Engineer: The target is a bacterial antitoxin SocA-like Panacea domain-containing protein. Its site is a largely helical, hydrophobic patch bordered by glutamates and the chain's tail.

The target sequence: MLSCFDVAEYFLSLADEDAGDQISNSKLQKLVYYAQGFSLVLLGRSLFEERIEAWEHGPVVPDLYRKYRHHGSDGITTQSEIDYDKFSEEERELLDEVYECFGQFSAWKLKNLSHEEPPWKDYKGTIIPNDAMAEYFKTQVI

The starting minibinder, 84 residues long: GEKLYKELKNFVEKAEKFIKKLKKEGIKPKEDPEKLANAEFAIRMGIKKLKRAIEKTKDNREKFKEYLERAKKALKELKEIKES

The two are predicted to dock like this:
Amino acid sequence: MLSCFDVAEYFLSLADEDAGDQISNSKLQKLVYYAQGFSLVLLGRSLFEERIEAWEHGPVVPDLYRKYRHHGSDGITTQSEIDYDKFSEEERELLDEVYECFGQFSAWKLKNLSHEEPPWKDYKGTIIPNDAMAEYFKTQVI
Amino acid sequence: GEKLYKELKNFVEKAEKFIKKLKKEGIKPKEDPEKLANAEFAIRMGIKKLKRAIEKTKDNREKFKEYLERAKKALKELKEIKES
Repeated sequence: MLSCFDVAEYFLSLADEDAGDQISNSKLQKLVYYAQGFSLVLLGRSLFEERIEAWEHGPVVPDLYRKYRHHGSDGITTQSEIDYDKFSEEERELLDEVYECFGQFSAWKLKNLSHEEPPWKDYKGTIIPNDAMAEYFKTQVI
Repeated sequence: GEKLYKELKNFVEKAEKFIKKLKKEGIKPKEDPEKLANAEFAIRMGIKKLKRAIEKTKDNREKFKEYLERAKKALKELKEIKES
């Protein structure tokens, strides 16, 4: 079982810092949220056990947000090497494609998208249950 | 097995139908960027499943190769729609 920190570090490793491709804390939260939601549907399980909450600016994993809070709105730099053996082939594929498809959106755009989605709308101010995420994301795969 | 074959066949047919619907209805990238991103993600994941099926099974391998090419075409067409 991965942690939300494992997933976050994976996404941060995909960013090309030398090319100016940076991930802010806010953007990271959205990527992690999409990874969890699509995993529930496509892999039939969650990636991590940490809860996702519906905060004013979108879905957030609180402990993950606090870990990177010191970066403010700036891009997060990582110095950790990824232990790719911790991830299954299917998990790496899912994370890569989440980054490819959603990493191009700004944090502002991802916030606005999540505000229109039932998991955030229905659970604003509380924990977003995995069942609610699964129900929504099931409608989003072809 | 037969379950995997039906799953992947259905995926490709749904992907092609979705692209055909987009072209017919003229859904614009600016009006529904989330729908296009979700569709691209789903198609990319299906392509990865097809590649794995081709590698790991001998049954239906030729059909899976056909489905892979059709899925790649659907992805290319979706990207063209996104750029239009």

Analyst: The binder's second helix provides most of the interface. All structures and changes in binding here are computed predictions, not measurements.

Engineer: Edits are always to the binder. What does valine in place of Met45 do?

Analyst: It scores below the start. Methionine lies against target Leu42, Leu94 and Glu97, while valine yields no reliable complex. The shorter, branched side chain probably lacks the reach.

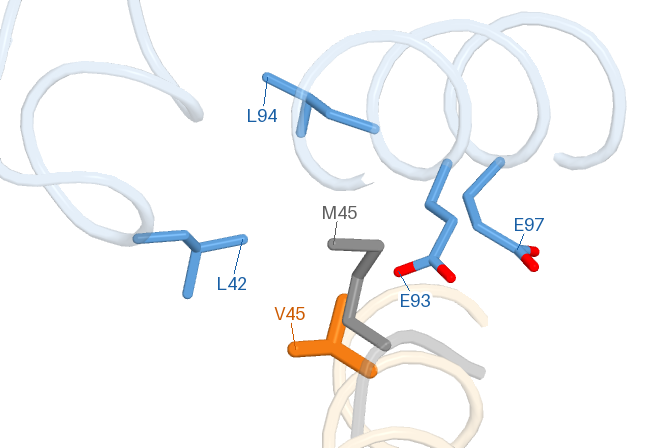
Valine (orange) in place of Met45 (gray), with target Leu42, Leu94 and Glu97 (blue). Dashes in these pictures mark polar contacts in a single prediction; a bond that most other predictions lack is treated as absent in the text.

Engineer: And leucine in place of Glu40?

Analyst: That is predicted to be harmful. Glu40 rests on target Cys101, and with leucine the binder's placement becomes uncertain. That contact doesn't explain why.

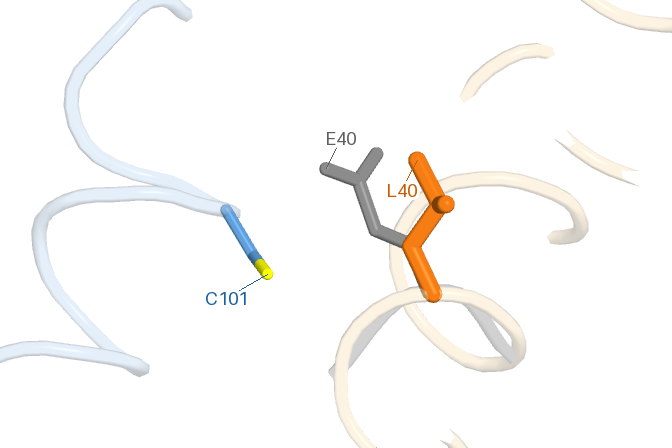
Leucine in place of Glu40, beside target Cys101.

Engineer: What about valine in place of Ala42, methionine of Lys49, proline of Arg52 and arginine of Lys82?

Analyst: This candidate scores far below the start, with no dependable docking. Ala42 originally meets target Val141 and Ile142, and Arg52 pairs with target Glu90 and Glu93. Proline removes that charge and may disrupt the helix, though its effect isn't isolated.

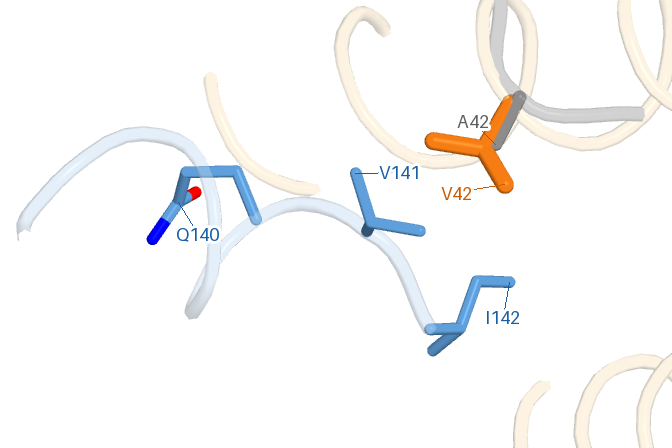
Valine in place of Ala42, near target Gln140, Val141 and Ile142.

Engineer: Leucine in place of Glu40, with lysine in place of Arg52?

Analyst: The pair scores below the start, and its position is unresolved. Lysine keeps the charge facing the target's glutamates, so Leu40, unfavorable alone, may be responsible.

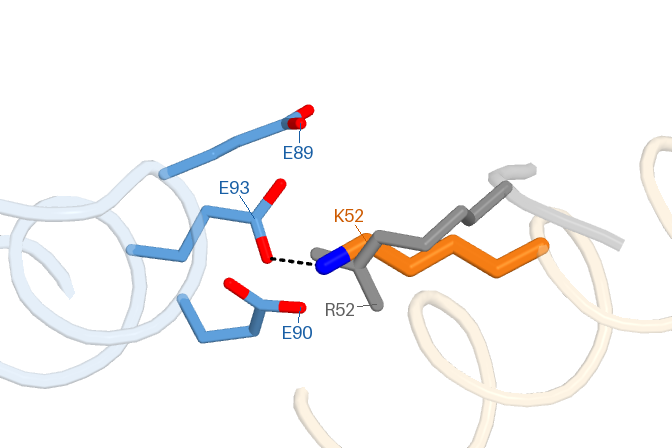
Lysine in place of Arg52, near target Glu89, Glu90 and Glu93.

Engineer: Glycine in place of Glu34, tyrosine of Phe41, leucine of Ile43 and glutamate of Arg52?

Analyst: Together they are predicted to be very harmful, and no trustworthy complex emerges. Glu52 may repel the target glutamates that arginine attracts, while Tyr41 brings a hydroxyl to the hydrophobic patch. Neither cause is separable.

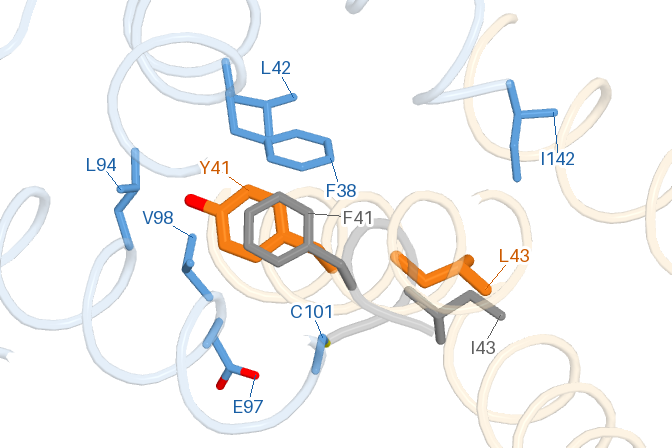
Tyrosine in place of Phe41 and leucine of Ile43, with target Phe38, Val98 and Ile142.

Engineer: Leucine in place of Phe11, glycine of Ala42, lysine of Arg61 and leucine of Ala74?

Analyst: That scores about level with the start, which stays. Leu11 reaches target Ile142 as binder positions 42 and 43 loosen from it, perhaps an even trade. Positions 61 and 74 have no lasting target contact.

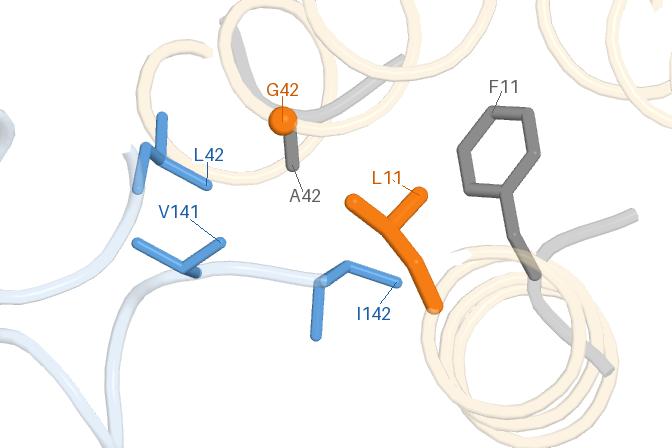
Glycine in place of Ala42 and leucine of Phe11, with target Val141 and Ile142.

Engineer: Serine in place of Asn38 and leucine of Phe41?

Analyst: This scores far above the start and becomes the best design so far. Ser38 gives up asparagine's hydrogen bond to target Gln140 but still touches it and adds target Phe38. Leu41 keeps target Phe38, Glu97, Val98, Cys101 and Phe102, losing Leu42. Binder Phe11 and Phe18 now reach target Ile142. Smaller side chains may seat the helix better, though neither edit earns the credit alone.

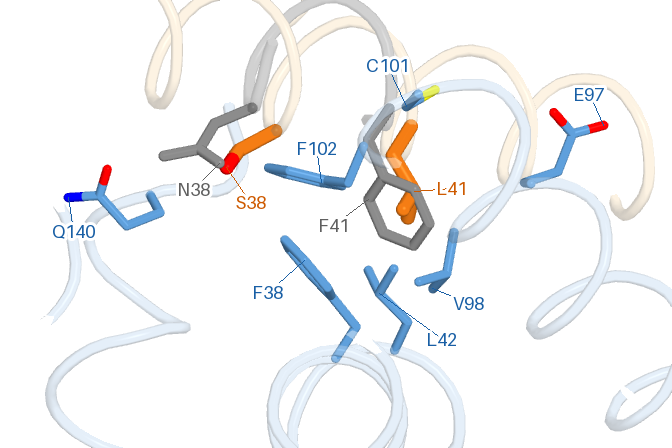
Leucine in place of Phe41 and serine of Asn38, with target Phe38, Phe102 and Gln140.

Engineer: From there, glutamate in place of Phe18 and phenylalanine of Ser38?

Analyst: They score below the best design so far. The new ring adds target Phe102 and Phe137, but binder positions 11 and 18 lose target Ile142, and hydrogen bonds to target Tyr136 and Thr139 disappear. The extra packing apparently doesn't compensate.

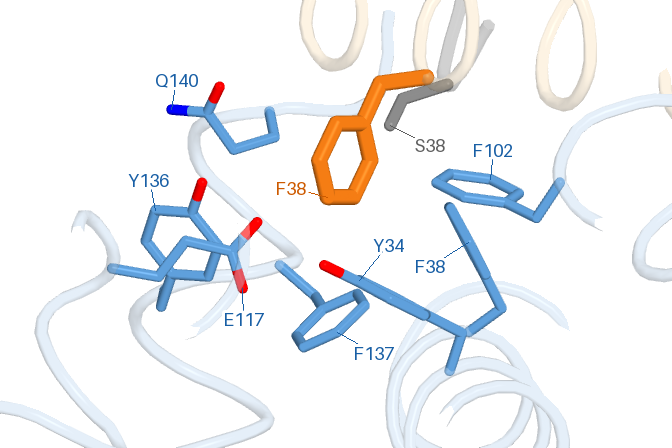
Phenylalanine in place of Ser38, among target Phe38, Phe102, Phe137 and Gln140.

Engineer: Arginine in place of Glu34, phenylalanine of Ser38, tyrosine of Met45 and lysine of Arg52?

Analyst: The set is predicted to be harmful. Arg34 gains a salt bridge to target Glu116, and Lys52 still pairs with glutamates. However, Tyr45 loses methionine's contacts with target Glu93, Leu94 and Glu97, and bulk at binder position 38 is again a suspect.

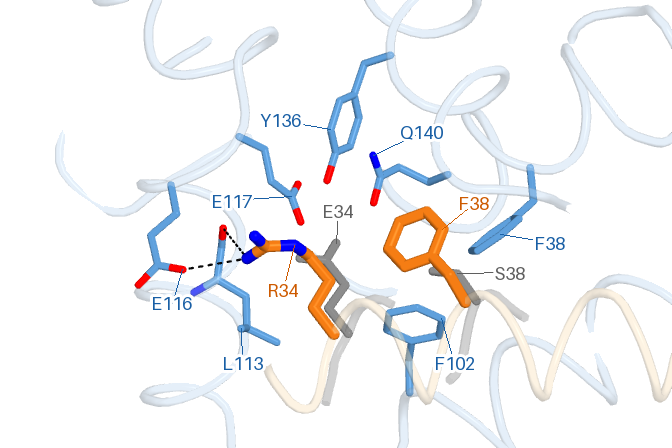
Arginine in place of Glu34 and phenylalanine of Ser38, with target Phe38, Glu116 and Glu117.

Engineer: What about glycine in place of Glu34 alone?

Analyst: It is predicted to be helpful and is carried forward. Glu34 hydrogen-bonds to target Tyr136 but sits near the target's negative Glu117. Glycine merely brushes target Phe102 and Leu113. Removing repulsion without adding bulk plausibly outweighs the lost bond.

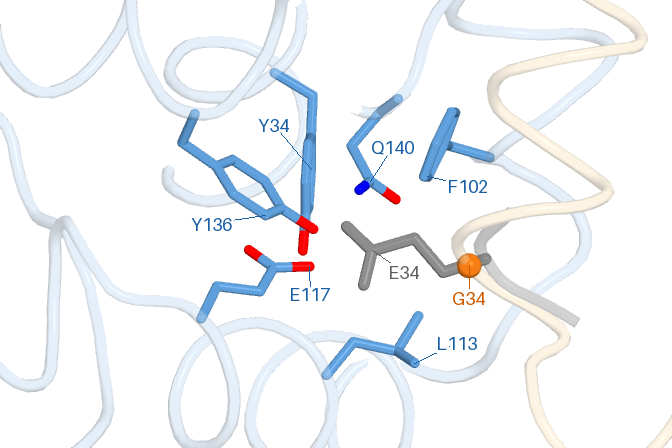
Glycine in place of Glu34, near target Leu113, Glu117 and Tyr136.

Engineer: Serine in place of Gly1, asparagine of Asp32, glutamate of Pro33 and serine of Ala42?

Analyst: This scores above the best design so far, and all four edits stay. Glu33 keeps proline's contact with target Phe105 and adds a salt bridge to target Lys109. Ser42 keeps target Val141 and hydrogen-bonds to the backbone of neighboring Ile142. These are the likelier contributors, since positions 1 and 32 don't consistently touch the target.

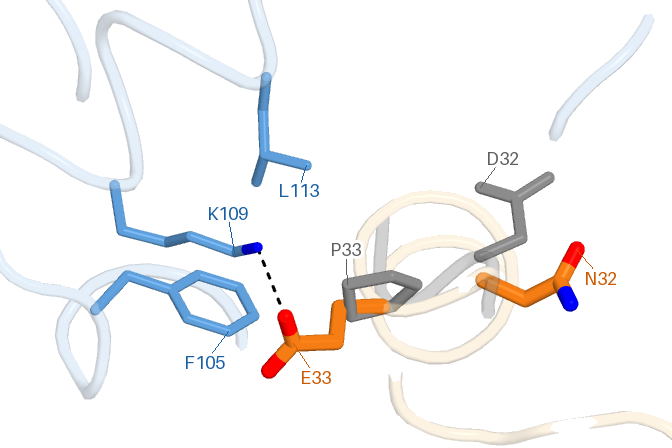
Glutamate in place of Pro33 and asparagine of Asp32, with target Phe105 and Lys109.

Engineer: Isoleucine in place of Phe18 and methionine of Ala37?

Analyst: They are predicted to be harmless, but aren't kept. Ile18 still meets target Ile142, and Met37 adds target Cys101 to alanine's contacts with Phe102 and Phe105, without evident benefit.

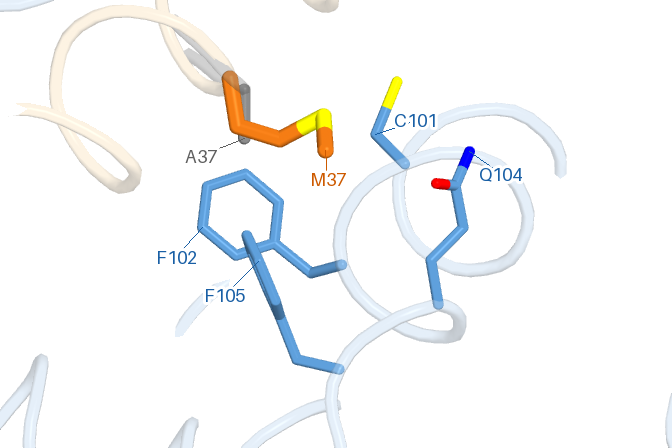
Methionine in place of Ala37, beside target Cys101, Phe102 and Phe105.

Engineer: Methionine in place of Ala15, proline of Glu33, leucine of Glu40 and alanine of Ser42?

Analyst: That scores far below the best design so far. The salt bridge to target Lys109 and hydrogen bond to target Ile142 vanish, and Leu40 only grazes target Cys101. The losses may add up.

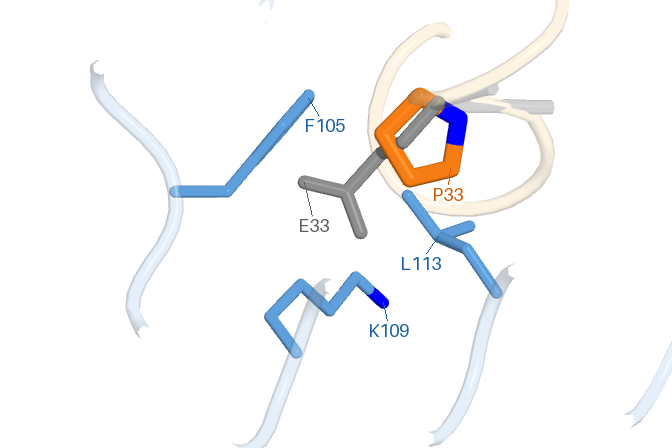
Proline in place of Glu33, near target Phe105 and Lys109.

Engineer: Leucine in place of Ala39?

Analyst: It scores about the same and isn't adopted. Alanine skims target Gln140 and Ile142. Leucine settles against Ile142 as binder Phe18 loses it, so one contact may simply replace another.

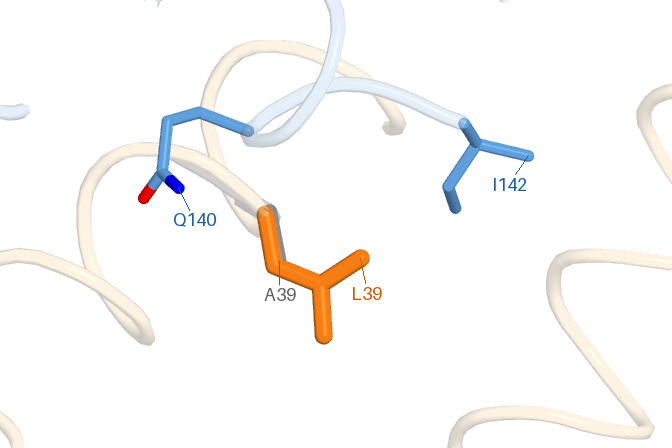
Leucine in place of Ala39, with target Gln140 and Ile142.

Engineer: Phenylalanine in place of Leu41 and alanine of Ser42?

Analyst: These reversions are predicted to be harmful. Phe41 gains target Leu42 but loses target Phe102, binder Ser38 parts from target Phe38, and alanine lacks serine's hydrogen-bonding hydroxyl. Either edit could be responsible.

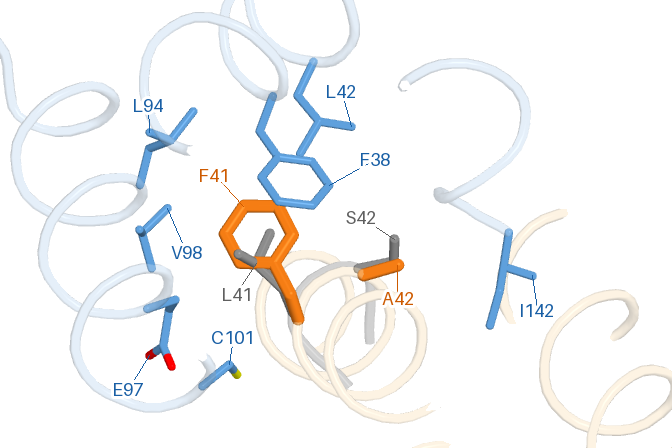
Phenylalanine in place of Leu41 and alanine of Ser42, with target Phe38, Leu42 and Ile142.

Engineer: Tyrosine in place of Phe18, leucine of Glu40, arginine of Leu41 and glutamine of Lys56?

Analyst: This candidate scores far below the best design so far and cannot be reliably placed. Arginine would put a charge into Leu41's hydrophobic seat, which is probably costly. Glu40 also goes, as does Lys56, which pairs with target Glu89.

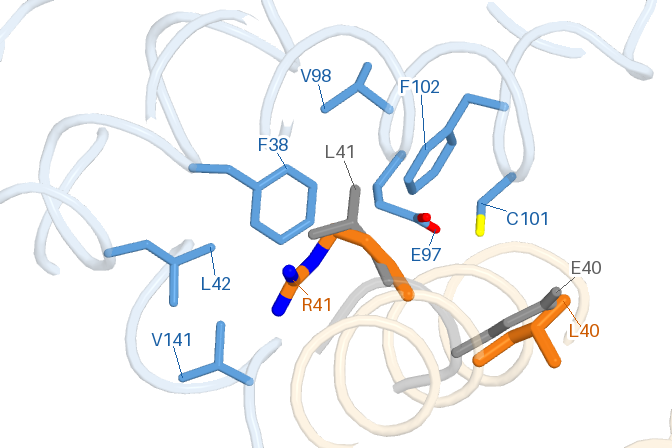
Arginine in place of Leu41 and leucine of Glu40, with target Phe38, Val98 and Cys101.

Engineer: Leucine in place of Gly34, tyrosine of Glu40, phenylalanine of Leu41 and glutamate of Lys72?

Analyst: The combination is predicted to be very harmful. Leu34 and Phe41 gain contacts, but Tyr40 hardly reaches target Cys101, and binder Ser38 loses target Phe38. The added bulk may unseat the helix.

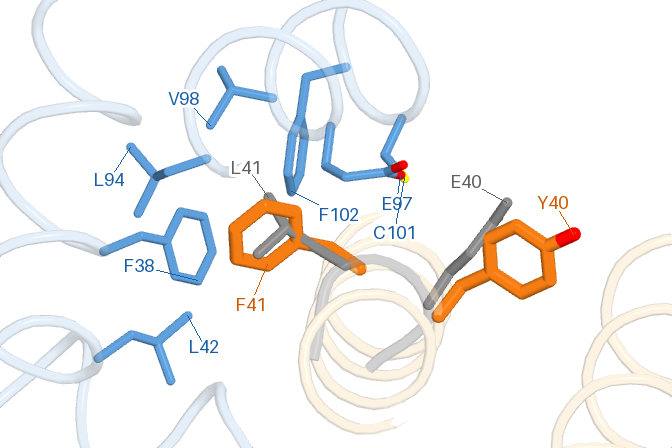
Phenylalanine in place of Leu41 and tyrosine of Glu40, with target Phe38, Cys101 and Phe102.

Engineer: Valine in place of Arg44?

Analyst: It is predicted to be harmless, though it isn't retained. Valine still touches target Glu97, but that residue's salt bridges with binder Arg44 and Lys48 are gone, suggesting they contribute little overall.

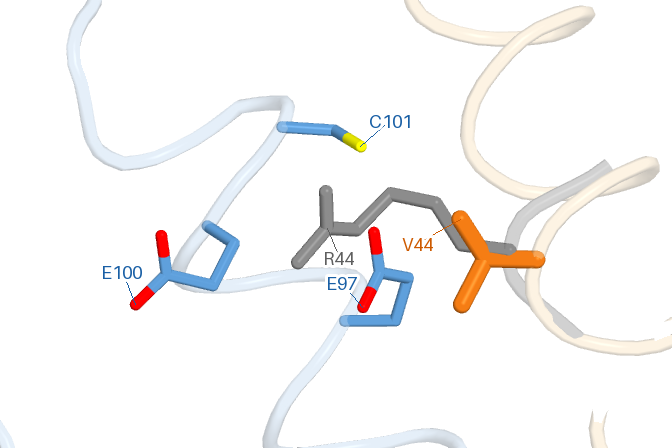
Valine in place of Arg44, near target Glu97 and Glu100.

Engineer: Which design is best overall?

Analyst: The one carrying Ser1, Asn32, Glu33, Gly34, Ser38, Leu41 and Ser42. It scores far above the start, with a confidently predicted interface.

Its sequence: SEKLYKELKNFVEKAEKFIKKLKKEGIKPKENEGKLASAELSIRMGIKKLKRAIEKTKDNREKFKEYLERAKKALKELKEIKES

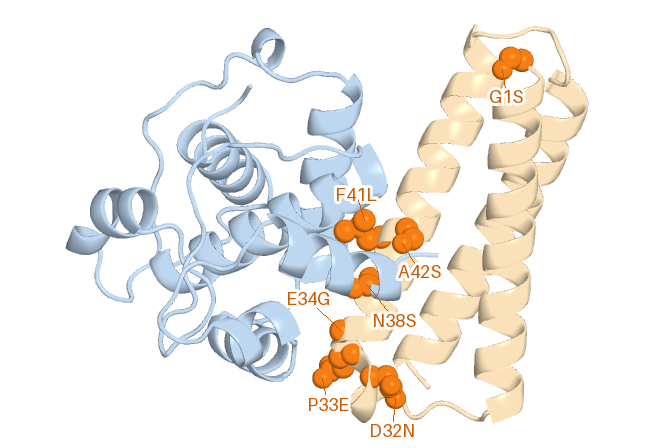
The final complex, with the target pale blue, the binder pale orange and side chains differing from the start as orange spheres.

Engineer: So what does this target want from a binder?

Analyst: The predictions favor a helix with modest side chains at its center: leucine at 41 against target Phe38, Val98 and Phe102, serine at 38, and glycine at 34, where glutamate would face target Glu117. At the target's tail, they favor a small hydrogen-bond donor at 42, with hydrophobic binder residues such as Phe18 and Ile43 around target Ile142.

Further out, the favored design has an acid at 33 for target Lys109, flexible methionine at 45 for target Leu94, and positive charges at 52 and 56 for the acidic edge around target Glu89. The predictions also favor keeping Glu40 and avoiding valine at 45, both supported by single edits. From combined edits, and so less certainly, they disfavor bulk at 34 and 38, aromatic or charged residues at 41, and proline or glutamate at 52.